# Substitutions in a minibinder against dihydrofolate reductase

The binder covered the C-terminal strands of dihydrofolate reductase and an adjoining helix, a surface of aromatic and aliphatic side chains bordered by arginines. All structures and binding changes described here were computed by a model, not observed in experiments.

Target sequence: MKMIAAVGRNYEIGRGNELPWRCPSELKLFRELTTNATVVMGRKTMESLKRPLPERHNVVLTRSSGFMPNGFYPATMDDVMQLDSPVWVIGGAQIYSLFLPHVEELWLSHMGVDVPDSDAHFPRQMMRNLGFFPVLTAHTQRVTEDEPGFQQIVYRRW

Starting binder, 65 residues: DDYVPVAEASDGKIESLYLAKADRKPVEVDSFTVGGRTITPDDDADEAFAFALDLGVPLAVLVRD

Modelled complex:
Amino acid sequence: MKMIAAVGRNYEIGRGNELPWRCPSELKLFRELTTNATVVMGRKTMESLKRPLPERHNVVLTRSSGFMPNGFYPATMDDVMQLDSPVWVIGGAQIYSLFLPHVEELWLSHMGVDVPDSDAHFPRQMMRNLGFFPVLTAHTQRVTEDEPGFQQIVYRRW
Amino acid sequence: DDYVPVAEASDGKIESLYLAKADRKPVEVDSFTVGGRTITPDDDADEAFAFALDLGVPLAVLVRD
């Protein structure tokens, strides 16, 4: 099981239900890594999507048996833990916190952006306490006038 | 070597430096060079990270509370 997120300099992941930056190059990396995989998300993340992510099995962690839009598949925690690889946990904040103890590989895109009014953060203290440590720089991109700079770093647990 | 330069920081200051690679224990070092700049303990962590991002060179920063 793997996890992927894009974070601001202070591990910001959102403001209201939106990303606080635009970076098409980072979105392209996200798509390339997760295509033909299962993606696991919370209901708020599902609701922020206009439609299911194409070419991926879109799983929503929920305890509710309520309505699920076409192309999204409800799952319990036990269901998710039995999914066949590859599986990517894609957020949001509560889902990152819930799954981080179960993930052996974490892919973070560290965006060169500050979001001082952010209302959602990646659980960096839990990440450190679980022993995640950098093992690979997967991608680097310097700042341009069109996009922020970012580093995509892979973290693993010992 | 394809090591990741790692700075561990507390209270905004770098306390320790490592070179990290998959399948190996991180190696603690006294300093390393990032983008032609020498990084050492007691350097400002946010400033060092911003420098690395602006140049598009690798530096991981891990924050302790």

Each trial was compared with the parent sequence, the best design up to that point. Substitutions always refer to the binder.

## Trial 1: A22->G, L53->E

Loop residue A22 shared a backbone hydrogen bond with target V135, and helix residue L53 lay against target F150 and Q151. The substitutions greatly weakened predicted binding. No reliable complex emerged, perhaps because glycine loosened the loop or glutamate put charge on a nonpolar contact.

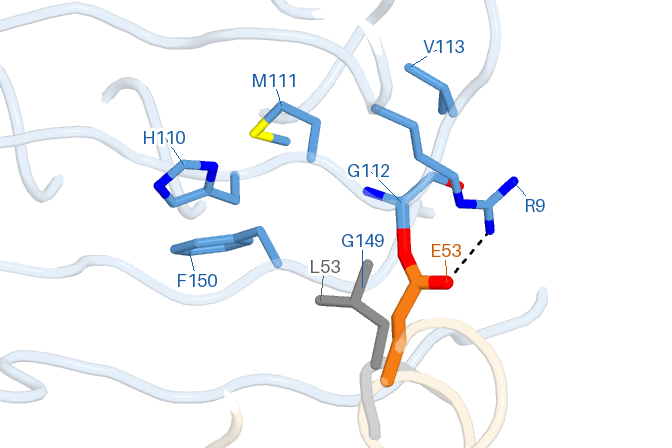
L53->E near target G149 and F150, with the old side chain gray, the new one orange and target residues blue. In every panel, a dashed line is a polar contact in that particular model; a bond that most other predictions lack is treated as absent in the text.

## Trial 2: V4->Q, L59->Y

V4 rested on target P134, V135 and L136, while the L59 backbone hydrogen-bonded to target Q151. Predicted affinity was severely compromised. The binder's placement became uncertain; polar glutamine may have suited the hydrophobic strand poorly, or tyrosine may have been too bulky.

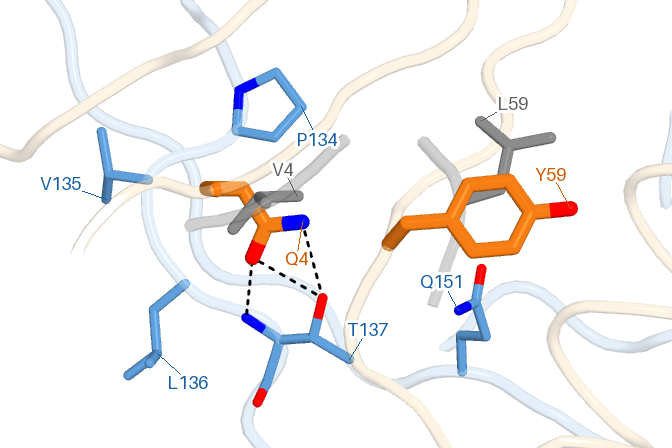
V4->Q and L59->Y with target P134 to T137 and Q151.

## Trial 3: Y18->W, K21->E

Y18 contacted target F133, and K21 grazed target V135. Predicted affinity roughly equalled that of the parent sequence, which was retained. Both contacts persisted, suggesting that another aromatic ring served equally well and that charge at position 21 mattered little.

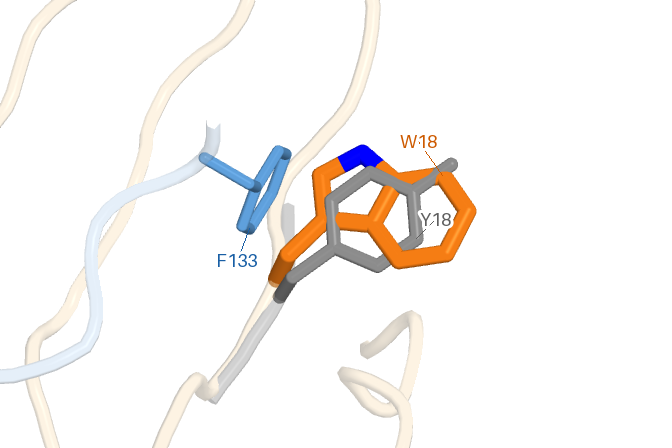
Y18->W beside target F133.

## Trial 4: L55->D, L62->D

L55 brushed target R142, whereas L62 nestled against target F133, P134 and Y155. With both aspartates, predicted binding dropped steeply. No dependable pose remained, plausibly because a carboxylate at 62 would shed water without gaining a charged partner in that hydrophobic patch.

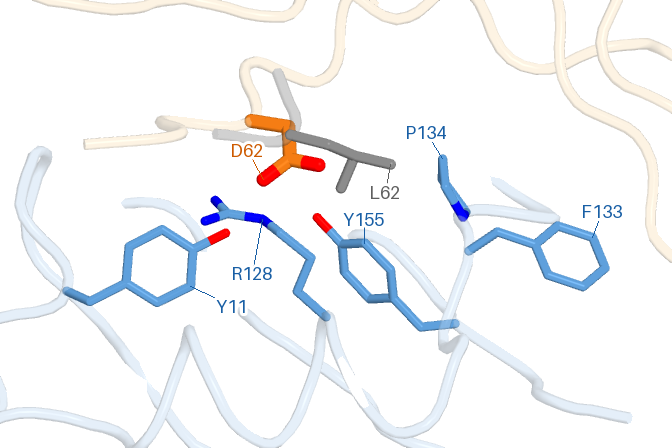
L62->D among target F133, P134 and Y155.

## Trial 5: K21->R, K25->G

These loop lysines lightly touched target V135 and W158, respectively. The pair destabilized the modelled complex. R21 grazed both residues and G25 stayed near W158, but binder P26 lost that tryptophan, and binder V4 and L53 also shed contacts. Glycine may have made the loop too flexible.

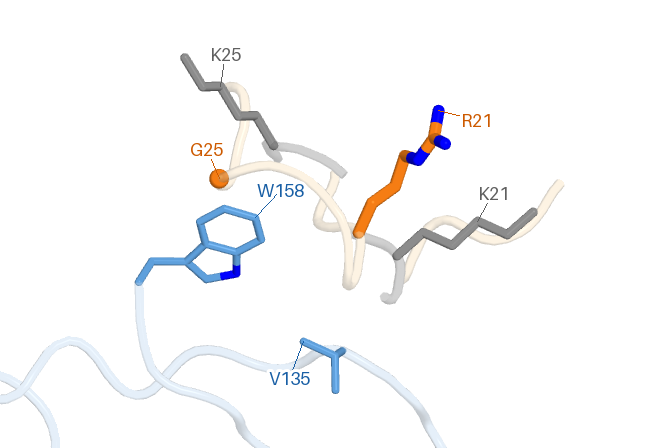
K21->R and K25->G with target V135 and W158.

## Trial 6: A20->S, A50->R

Strand residue A20 sat against target F133, and helix residue A50 just reached target R9. The substitutions left the design a stronger predicted binder, and it became the parent sequence.

S20 kept the F133 contact and hydrogen-bonded to the target P134 backbone. R50 formed a salt bridge with target D114, despite lying against the like-charged R9. Either new polar interaction could have supplied the gain.

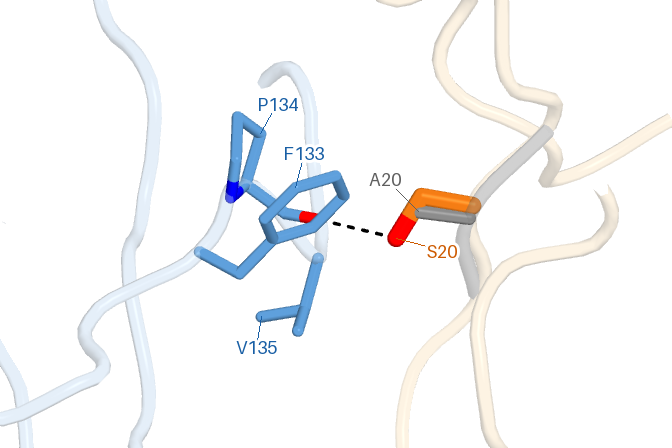
A20->S beside target F133, P134 and V135.

## Trial 7: Y18->H, L62->M

Y18 and L62 both contacted target F133, and L62 also met P134. Predicted binding was essentially unchanged, so the parent sequence stood. M62 preserved the hydrophobic contacts, while H18 disengaged and the binder's R50 salt bridge disappeared, suggesting that neither lost interaction was essential.

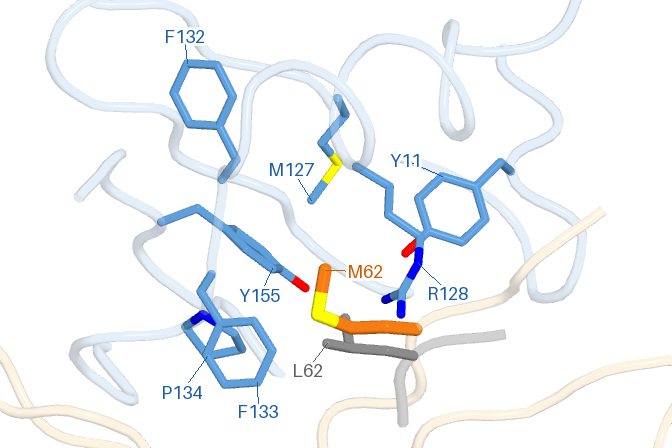
L62->M near target F133, P134 and Y155.

## Trial 8: S20->D, A22->M, L62->V

S20 and L62 adjoined target F133 and P134, and A22 held target V135 through packing and a backbone hydrogen bond. Predicted affinity was heavily impaired. No credible arrangement was found. Aspartate cannot donate serine's hydrogen bond, though the larger methionine or shorter valine could also have been responsible.

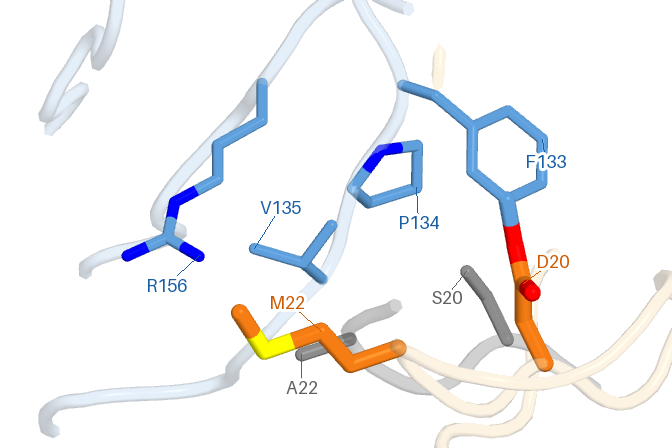
A22->M and S20->D with target F133 to V135 and R156.

## Trial 9: A60->G, R64->Y

A60 touched target P134, and R64 lay against the like-charged target R128. Predicted affinity trailed far behind that of the parent sequence. Y64 still met R128, but G60 left P134 and only skimmed target I153. Losing a methyl group and loosening the strand may have outweighed any relief of repulsion.

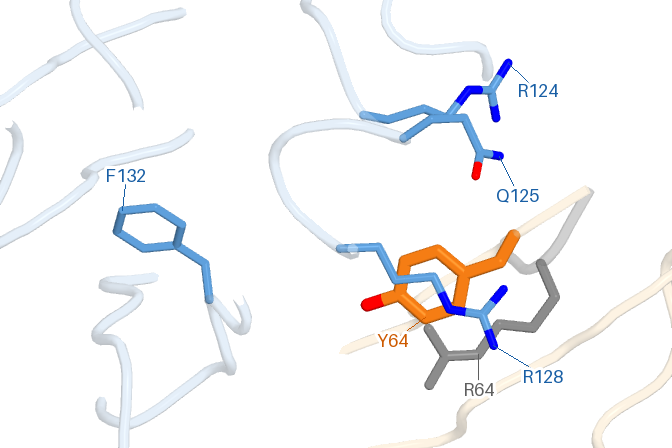
R64->Y near target R124 and R128.

## Trial 10: R50->L, L59->Y

R50 contacted target R9 and D114, and L59 bonded through its backbone to target Q151. Predicted binding fell sharply. L50 made no lasting contact; Y59 kept its bond, but binder G56 and P58 lost target T140. Both trials containing Y59 fared badly, casting suspicion on its bulk without isolating it.

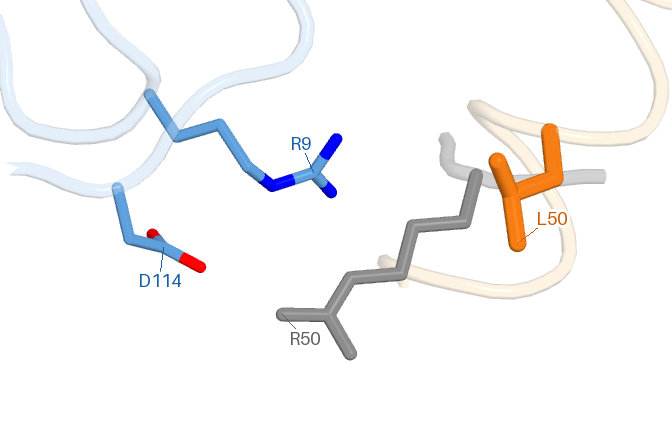
R50->L with target R9 and D114.

## Trial 11: K21->W, P58->L

K21 skimmed target V135, and loop residue P58 rested on target T137 and T140. The modelled complex became less stable. W21 only brushed V135 and W158, L58 retained T137 alone, and binder R50 lost its partners. Proline's rigidity may have helped position this loop.

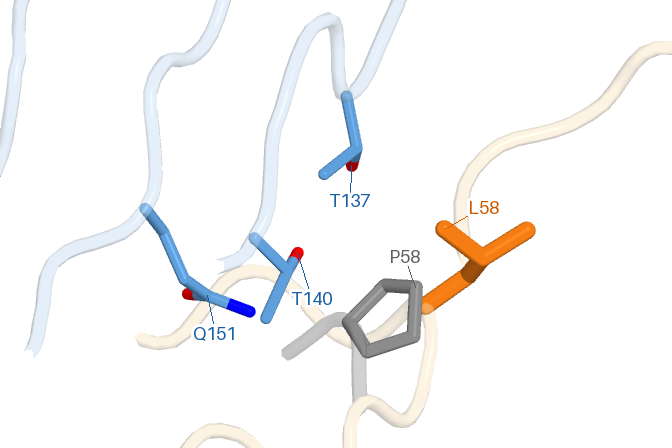
P58->L beside target T137, T140 and Q151.

## Trial 12: V4->L, V6->I

V4 lay on target V135 and L136, and V6 on target F133 and P134. The larger side chains made a much weaker predicted binder. Both kept their partners and L4 added P134, so local contacts did not explain the loss. Binder R50 left target R9 and D114, hinting at a shifted pose.

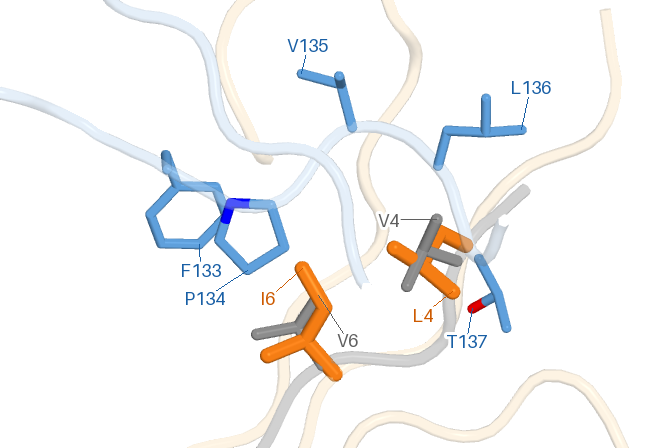
V4->L and V6->I along target F133 to T137.

## Trial 13: S20->Y, F49->K

S20 touched target F133 and bonded to the P134 backbone, while F49 leaned on target R9. The substitutions markedly weakened predicted binding. The pose was unresolved; tyrosine may have overfilled serine's space, or lysine may have repelled R9.

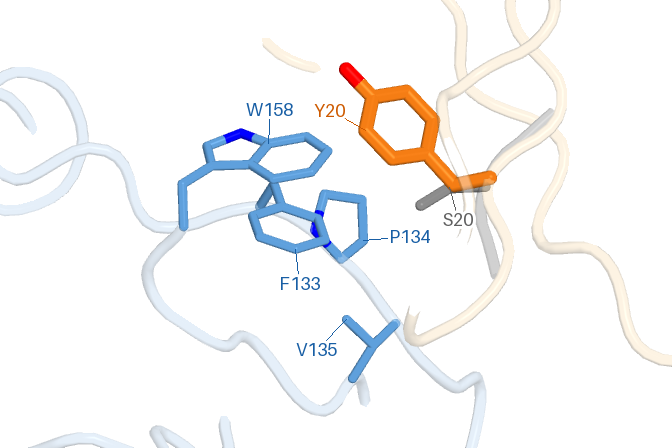
S20->Y near target F133 to V135 and W158.

## Trial 14: V34->A, L62->I, V63->P

V34 had no persistent target contact, L62 met target F133 and P134, and V63 grazed target R124. Predicted affinity was strongly compromised. P63 reached target Y11, but I62 lost F133, and the binder's R50 salt bridge and G56 hydrogen bond vanished. A34 remained off the interface, where a smaller side chain might have weakened the binder's fold.

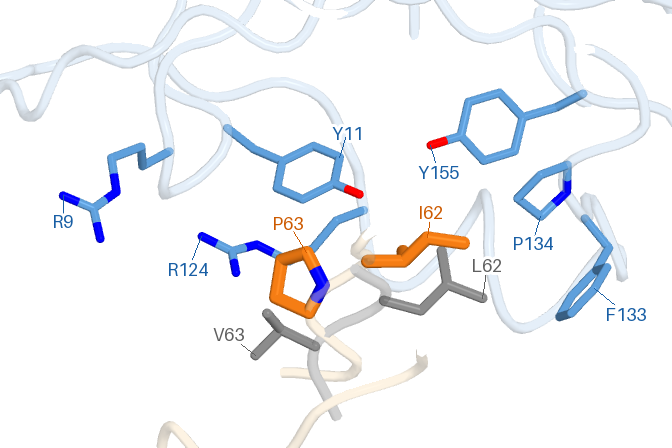
L62->I and V63->P with target Y11, R124, F133 and P134.

## Trial 15: F49->L, G56->D

F49 contacted target R9, and the G56 backbone hydrogen-bonded to target T140. Predicted affinity fell far below that of the parent sequence. No trustworthy pose was obtained. As in trial 13, the ring at 49 was removed, so it may have supported the helix or its contact with arginine.

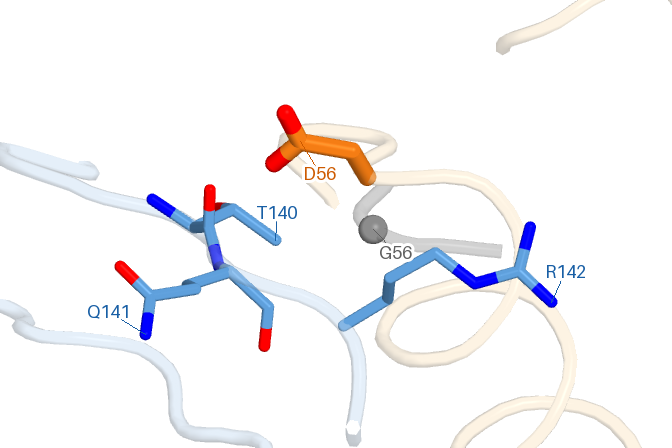
G56->D beside target T140, Q141 and R142.

## Trial 16: Y18->L, S20->K, D23->N

Y18 and S20 both touched target F133, S20 also bonded to P134, and D23 had no stable partner. Predicted binding declined greatly. L18 and K20 still met F133 and N23 stayed free, but the P134 hydrogen bond was gone. Position 20 seemed to prefer a small residue, although it was never changed alone.

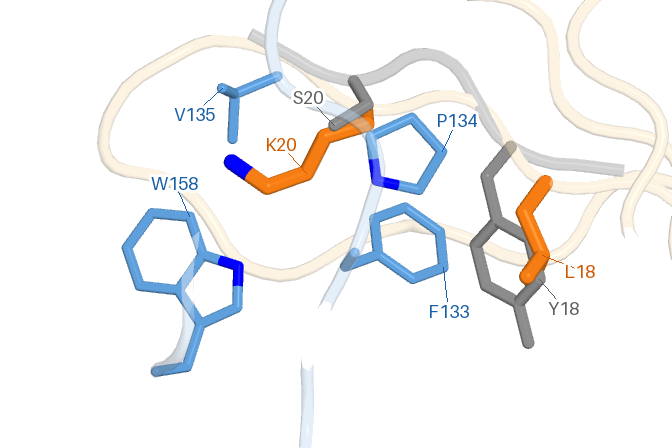
S20->K and Y18->L near target F133 and P134.

## Trial 17: V6->P, E8->K, P58->H

V6 covered target F133 and P134, E8 brushed F133, and P58 met target T137 and T140. Together the substitutions severely destabilized the modelled complex. Its geometry became uncertain, possibly because proline disrupted the first strand or histidine altered the loop.

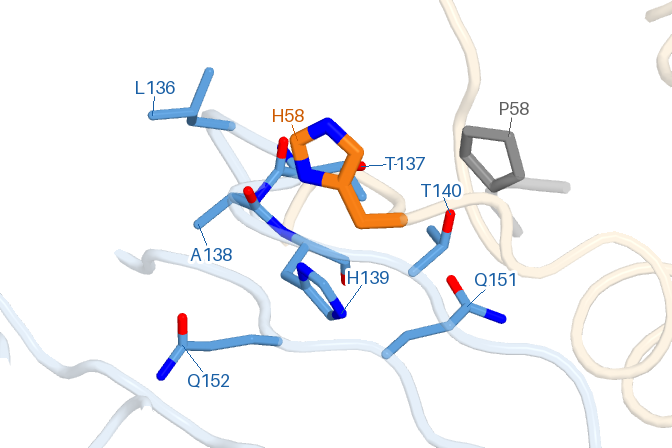
P58->H, laid onto the earlier design's pose, near target T137, T140 and Q151.

## Trial 18: R24->K, V63->P

R24 and V63 made only glancing contacts, with target W158 and R124 respectively. The result was a stronger predicted binder, which became the parent sequence.

K24 remained peripheral, while P63 settled against target Y11 and R124, and binder L62 regained target Y155. The R50 salt bridge was lost, again appearing dispensable. Proline plausibly added a compact, rigid contact, although it had not sufficed in trial 14.

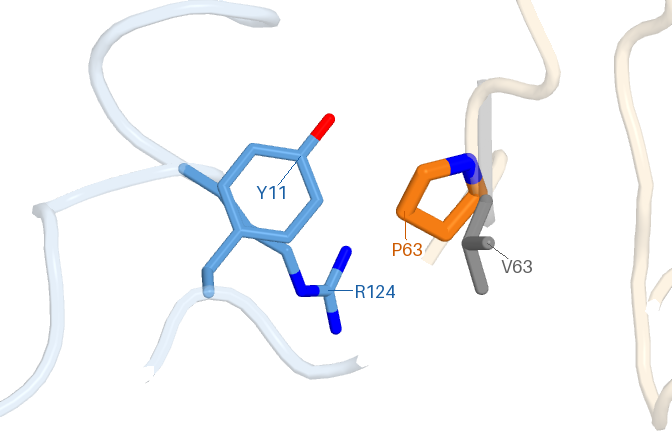
V63->P with target Y11 and R124.

## Trial 19: A9->V, G56->D, L62->I

A9 lacked a consistent partner, the G56 backbone bonded to target T140, and L62 contacted target F133, P134 and Y155. The substitutions strengthened predicted binding and were kept.

V9 stayed off the interface, D56 hydrogen-bonded to T140, and I62 exchanged F133 for target H110. Binder D23 gained a salt bridge with target R156. Valine and isoleucine favor strands and may have steadied the fold. D56 and I62 had each appeared in a much poorer variant, so either context mattered or the accompanying F49->L and V34->A had caused those losses.

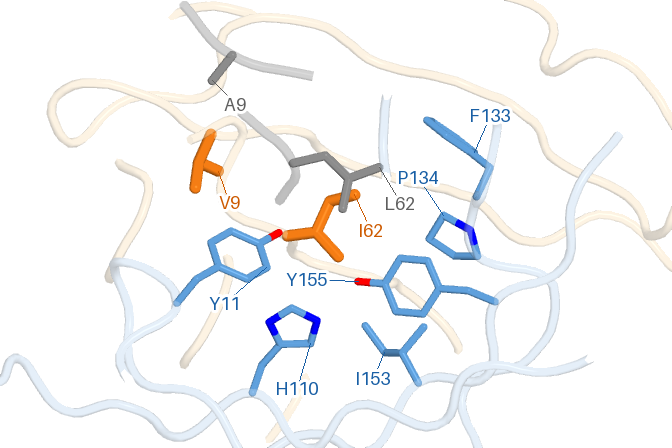
L62->I and A9->V, with target H110, P134 and Y155.

## The final design

The trial 19 design was best overall, with a confidently modelled interface and far stronger predicted binding than the start. It carried A9->V, A20->S, R24->K, A50->R, G56->D, L62->I and V63->P.

Final sequence: DDYVPVAEVSDGKIESLYLSKADKKPVEVDSFTVGGRTITPDDDADEAFRFALDLDVPLAVIPRD

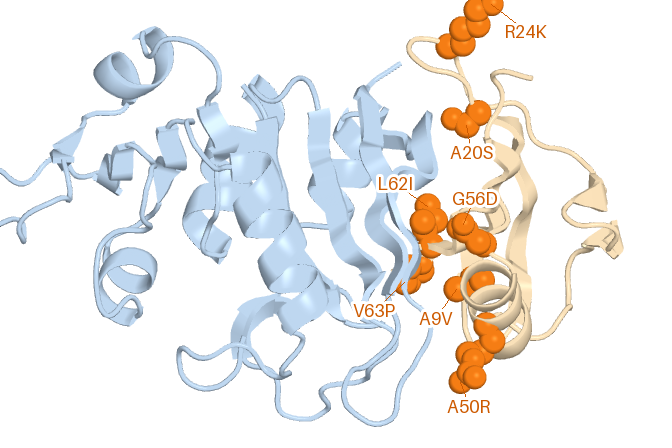
The final complex, with the target pale blue, the binder pale orange and side chains that differ from the start as orange spheres.

## What the predictions favor on this target

The predictions favored nonpolar cover for target F133 to V135, Y155 and W158, supplied by binder V4, V6, A22, P26, A60 and a sizeable aliphatic residue at 62. Position 20 suited a small hydrogen-bond donor to the target P134 backbone, while position 18 was more tolerant. Binder F49 and L53 held the helix against target G112 and F150, and P63 fitted against target Y11.

Polar contacts surrounded this center. The backbones of binder L59 and V61 bonded to target Q151, and binder D56 to target T140. Binder D23, D46 and D65 paired with target R156, R9 and R128, respectively.

The predictions argued against charge at binder positions 53 and 62, large or charged residues at 20, larger residues at 4 and 6, tyrosine at 59, new glycines at the interface, and replacing F49 or P58. Because every trial combined substitutions, each of these preferences remained an inference.